The binder covers a largely helical surface of UPF0342 protein Lreu_1268 from Limosilactobacillus reuteri, where nonpolar side chains lie among glutamines and charged residues. It is a 116-residue nanobody, with three variable loops called CDR1, CDR2 and CDR3.

Target: MVVNIYDTANELSRQLRETQEYQGLQKAFEALKADGDTFDTFKKFQQAQADAQHKQMTGQQPTDDEIKNIQNLAKEVSGKKVVQDLMNQERQVDSMLQQLNKTITSPIQDLYSEVMPKMPGQE

Starting binder: QLQLVESGGGLVQAGGSMRLSCAASGSLPSVGDGWHRQAPGKQRELVAAISSGGTNYDDSVKGRFTISRDNTKNTVYLQMNSLKVEDTAVYYCARELSPRLGLVYWGQGTQVTVSS

All structures and outcomes here come from computation, and none from experiment. Each variant is built on and compared with the template, the best design so far. Mutations are always in the binder, and numbering runs sequentially along each chain rather than by an antibody scheme.

## Variant 1

Problem: Is the L28Y, P29D, V31E, G102L variant a stronger or weaker binder than the template? In CDR1, L28 rests against target Q84, P29 meets target M87 and R91, and V31 grazes R91. In CDR3, G102 skims target F45 and Q49.

Solution: Predicted to be far weaker, with no reliable placement on the target. Leucine may crowd the glycine's site, but the four effects cannot be separated.

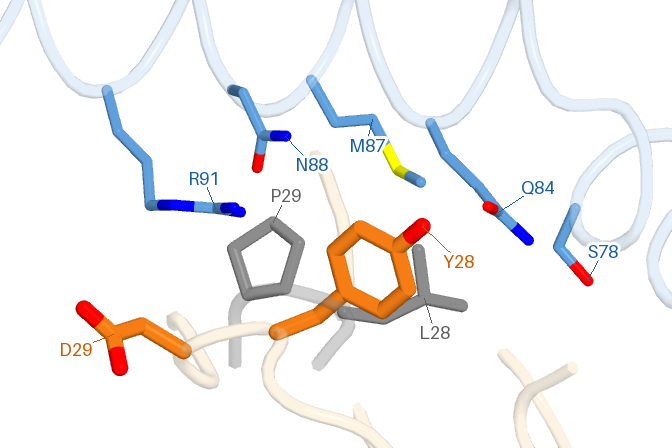
L28Y and P29D, with old side chains gray and new ones orange, beside target S78, Q84, M87, N88 and R91 in blue. Each close-up shows one of several predicted models, with close polar atoms joined by dashes; the text counts only contacts that most of the models share.

## Variant 2

Problem: Do L28Q, P29D, L97G and L101N weaken or strengthen the association? L28 and P29 sit as before. In CDR3, L97 touches target M87, while L101 lies against target F42, L86 and E90 and makes backbone hydrogen bonds to Q46 and Q49.

Solution: They weaken it greatly in the prediction, leaving the binding mode uncertain. Removing three leucines probably sacrifices hydrophobic contact.

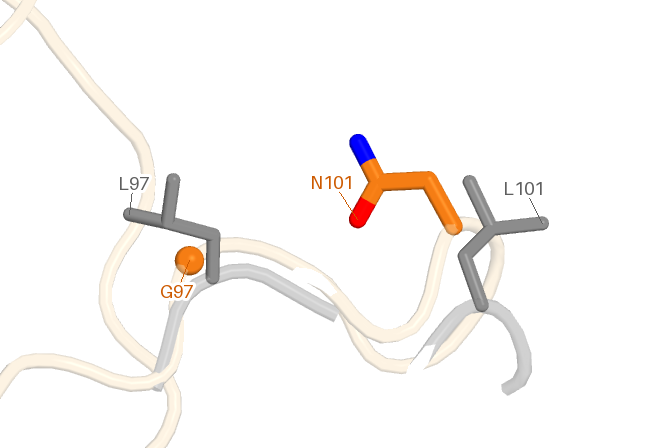
L101N and L97G, with the template overlaid on the variant.

## Variant 3

Problem: If you try P29S alone, replacing the proline against target M87 and R91, what do you anticipate?

Solution: Essentially no predicted change, so the template stays. S29 still touches R91 and adds a backbone hydrogen bond to it, perhaps offsetting the lost M87 contact.

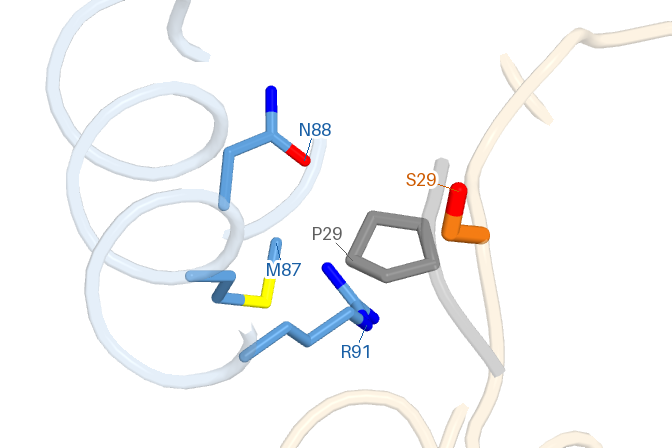
P29S beside target M87, N88 and R91.

## Variant 4

Problem: Should you expect S30W, L97S, L103V and Y105N to boost binding? S30 makes a backbone hydrogen bond to target R91. In CDR3, L97 meets target M87, L103 nestles among target F45, A74, V77 and M87, and Y105 leans on target K75.

Solution: No, expect a steep decline. No dependable complex emerges, possibly because the smaller CDR3 side chains leave the nonpolar surface poorly covered.

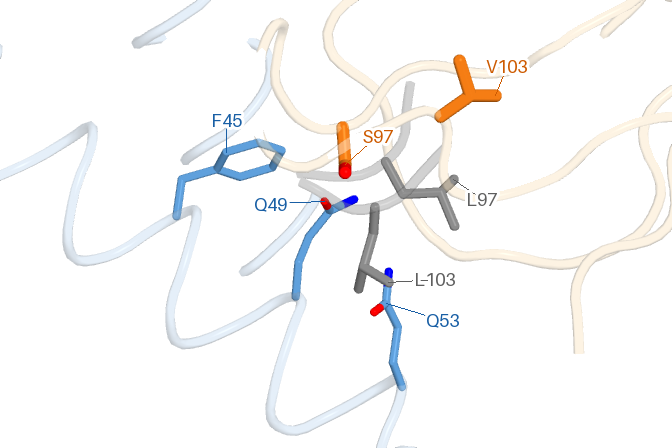
L97S and L103V in an overlay of both binders, with target F45, Q49 and Q53.

## Variant 5

Problem: Will S30Y let the binder engage the target more strongly? This CDR1 serine holds target R91 by a backbone hydrogen bond.

Solution: Yes, slightly more strongly as modelled, and S30Y enters the template. Y30 keeps the same bond, so the contacts do not explain the gain.

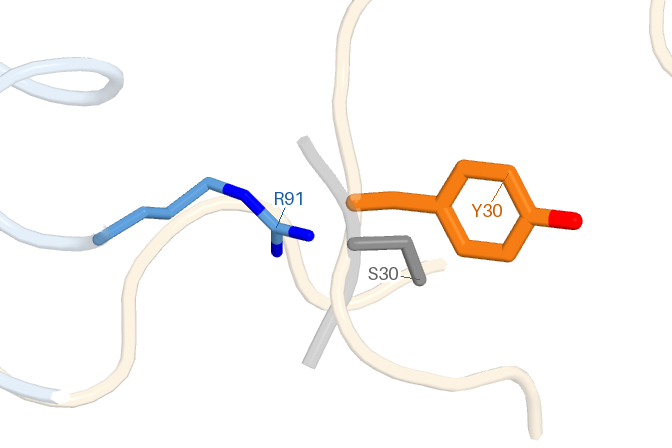
S30Y beside target R91.

## Variant 6

Problem: Any binding benefit from L28Q, L97N, R100N and G102T? L28 touches target Q84, L97 now only brushes target S78 and M87, and G102 skims target F45 and Q49. R100 in CDR3 rests on target E90 and forms a salt bridge with D94.

Solution: None. The set is a large predicted liability, and its placement is unreliable. Neutral asparagine cannot replace the R100 salt bridge, which is one plausible cost.

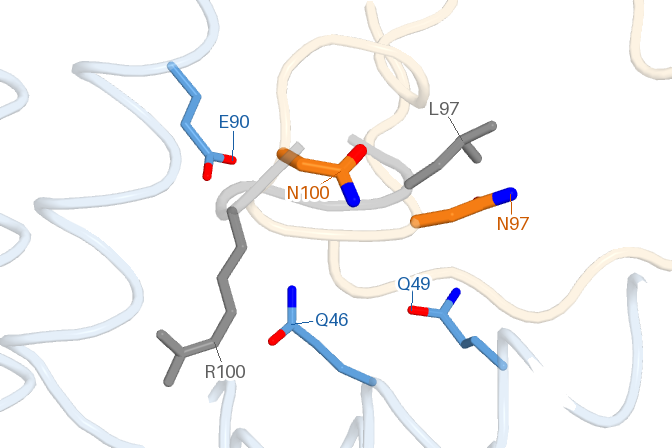
R100N and L97N in an overlay of both binders, with target Q46, Q49 and E90.

## Variant 7

Problem: Is the P29E variant a stronger or weaker binder? In this template, P29 makes only glancing contact with target N88 and R91.

Solution: Neither. It is predicted to be about on par, and is not kept. E29 lies against R91 without forming a salt bridge. Elsewhere, V31 meets target R91, R100 pairs with target E90 and Y105 hydrogen-bonds to target S78, while L101 loses its E90 contact.

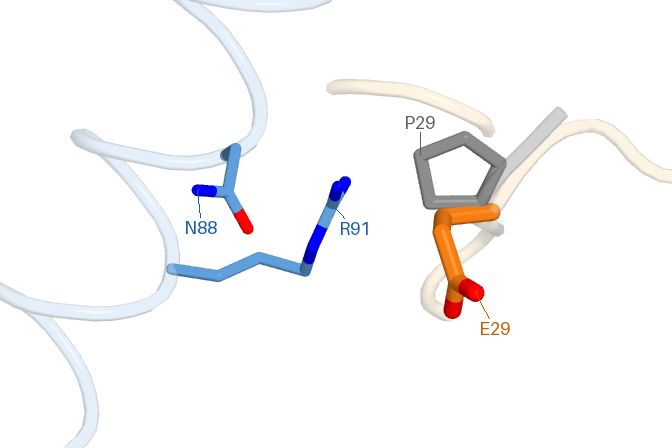
P29E beside target N88 and R91.

## Variant 8

Problem: Do P29D, L97D, G102S and V104F weaken or strengthen the association? All four old residues touch the target lightly: P29 at N88 and R91, L97 at S78 and M87, G102 at F45 and Q49, and V104 at A74.

Solution: They sharply weaken the computed association, and no trustworthy pose results. A charge near nonpolar M87 may be costly, as may losing glycine's flexibility.

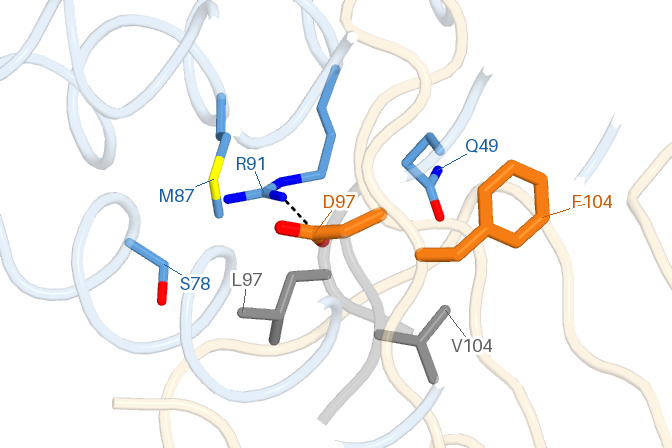
L97D and V104F with target Q49, S78, M87 and R91.

## Variant 9

Problem: What do you anticipate from P29S, S51D, R100Y and V104I? P29 and V104 make the light contacts just described, S51 in CDR2 has no lasting contact, and R100 engages target E90 and D94.

Solution: A large predicted decline, with no clear binding mode. Since P29S is tolerated alone, suspicion falls on the others, particularly the loss of positive charge beside two target acids.

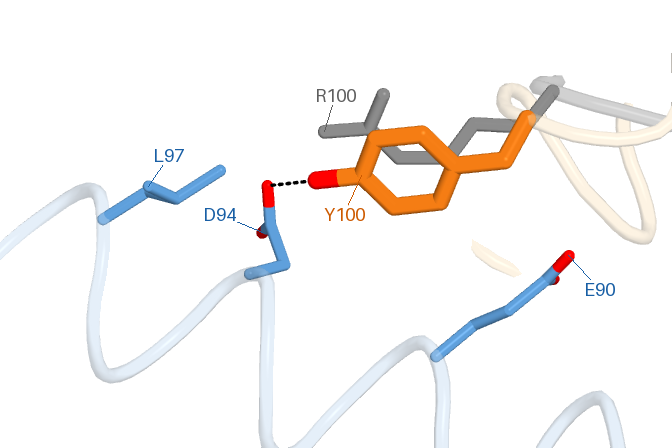
R100Y with the target's E90, D94 and L97.

## Variant 10

Problem: Should you expect G102H alone to boost binding? This glycine sits between two CDR3 leucines and skims target F45 and Q49.

Solution: No, expect a severe decline. This one mutation leaves the binder without a reliable placement. The loop probably lacks room for histidine or needs a backbone shape that glycine permits, which also fits the variants carrying leucine, threonine or serine here.

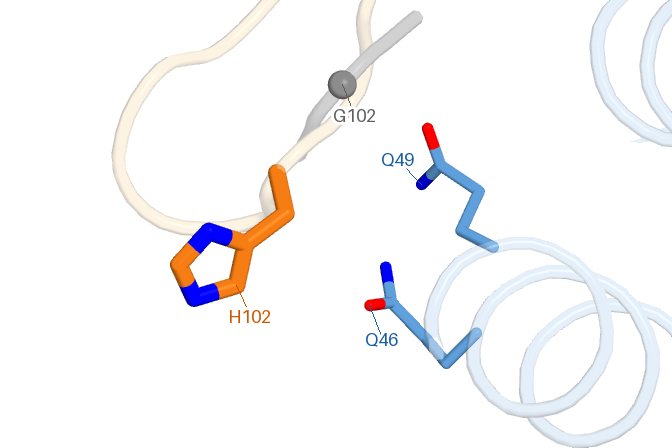
G102H with target Q46 and Q49.

## Variant 11

Problem: Will L28I, P29S, L101F and L103F let the binder engage more strongly? L28 touches target Q84, and P29 grazes target N88 and R91. L101 covers target F42, L86 and E90, while L103 covers target F45, A74, V77 and M87.

Solution: Yes, the prediction is stronger engagement, and all four enter the template. I28 adds target S78 and M87, and S29 rests on target M87 and R91. F101 keeps both backbone hydrogen bonds and contacts the target's F29, F42, Q46, L86 and M87. F103 adds target S78 and V83, and the contact between R100 and target E90 becomes a salt bridge.

The aromatic rings likely fill the hydrophobic surface more fully than leucines do, although no single mutation can take the credit.

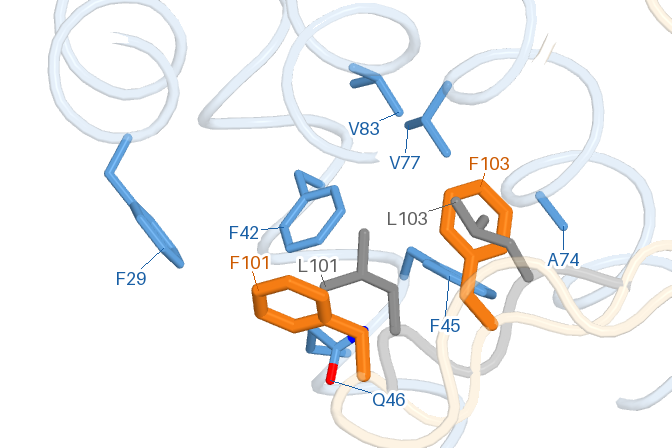
L101F and L103F among target F29, F42, F45, Q46, A74, V77 and V83.

## Variant 12

Problem: Any binding benefit from N56I, at a CDR2 position with no consistent target contact?

Solution: None. It is a predicted liability. I56 makes no stable contact either. F101 loses target F29, L86 and M87, while S29 gains target N88 and L97 gains target M87. The cost may be indirect, but its route is unclear.

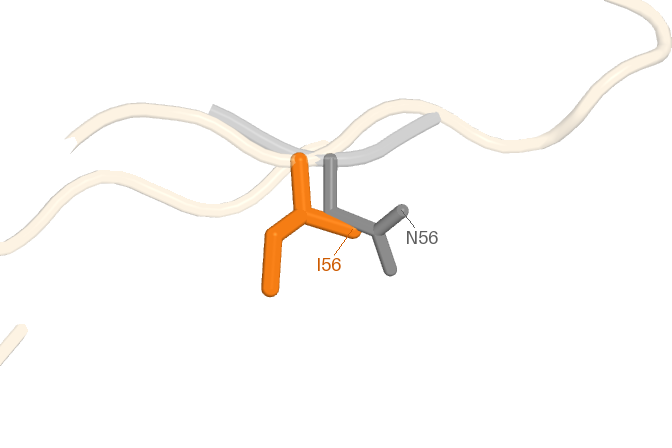
N56I in the binder.

## Variant 13

Problem: Is the S29I, Y30K, S52N, S98L variant stronger or weaker? S29 meets target M87 and R91, Y30 now just brushes R91, and S52 in CDR2 has no regular partner. S98 in CDR3 touches target M87 and hydrogen-bonds to E90.

Solution: Predicted to be far weaker, with no dependable pose. Leucine lacks serine's hydroxyl for bonding to E90, and lysine may be repelled by R91. Either could contribute.

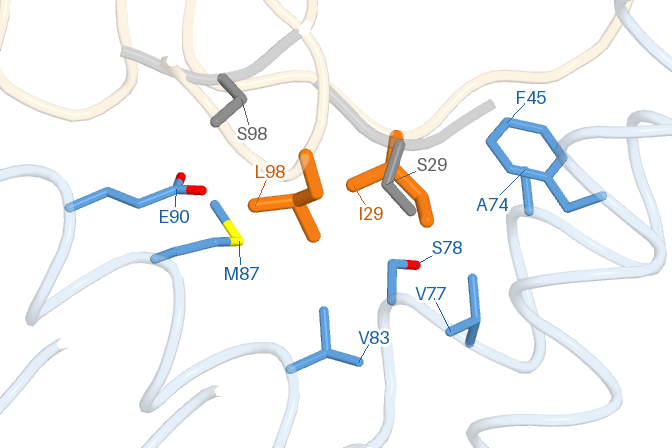
S29I and S98L in an overlay of both binders, with target F45, A74, V77, S78, V83, M87 and E90.

## Variant 14

Problem: Does P99R weaken or strengthen the association? This CDR3 proline has no persistent target contact.

Solution: It strengthens the predicted association and is kept. R99 has no persistent contact either. S29 gains target N88, L97 gains target M87 and F101 loses target F29, but these shifts also accompany N56I, so they do not explain the gain. Altered loop flexibility or attraction to the target's acids might.

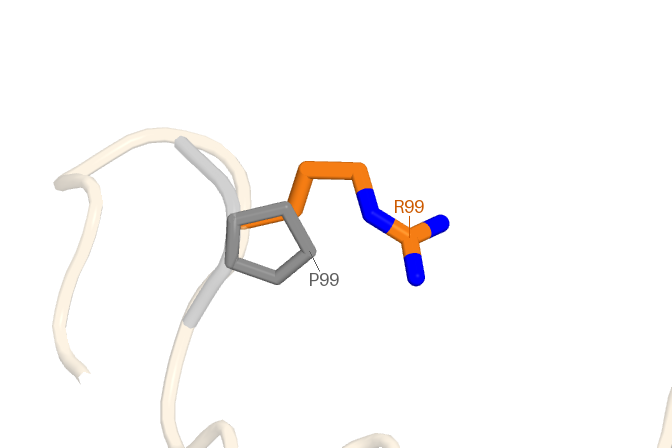
P99R in the binder.

## What the predictions favor

The best design is variant 14, carrying L28I, P29S, S30Y, P99R, L101F and L103F. It is predicted to bind far better than the starting binder, with moderate confidence in the modelled interface.

Final binder: QLQLVESGGGLVQAGGSMRLSCAASGSISYVGDGWHRQAPGKQRELVAAISSGGTNYDDSVKGRFTISRDNTKNTVYLQMNSLKVEDTAVYYCARELSRRFGFVYWGQGTQVTVSS

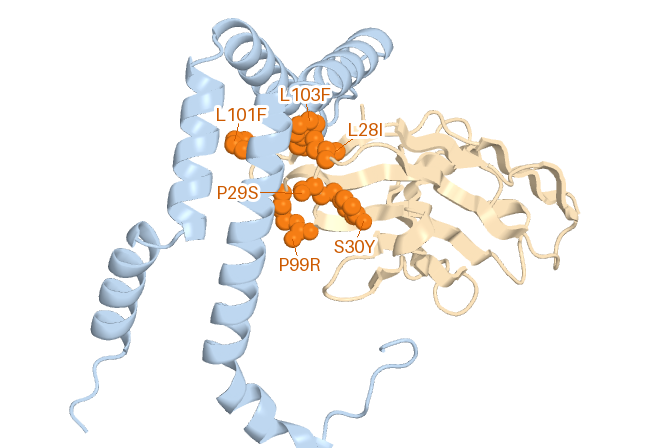
The whole final complex, with the target pale blue, the binder pale orange and side chains that differ from the start as orange spheres.

CDR3 carries most of the interface. The predictions favor large hydrophobic side chains at binder positions 101 and 103, facing target F42, F45, A74, V77, L86 and M87, with glycine between them. Beside this core, they favor keeping S98 to hydrogen-bond with target E90 and positively charged R100 to pair with E90 and D94.

At the rim, binder I28, S29 and L97 gather around target M87, and Y105 covers target K75 and S78. Position 29 tolerates proline, serine or glutamate, while tyrosine at 30 and arginine at 99 are favored for reasons the contacts leave open.

The predictions argue directly against G102H and N56I. On the less specific evidence of combined mutations, they also discourage shrinking the CDR3 hydrophobic residues, making them polar, or removing the partners of the target's two acids.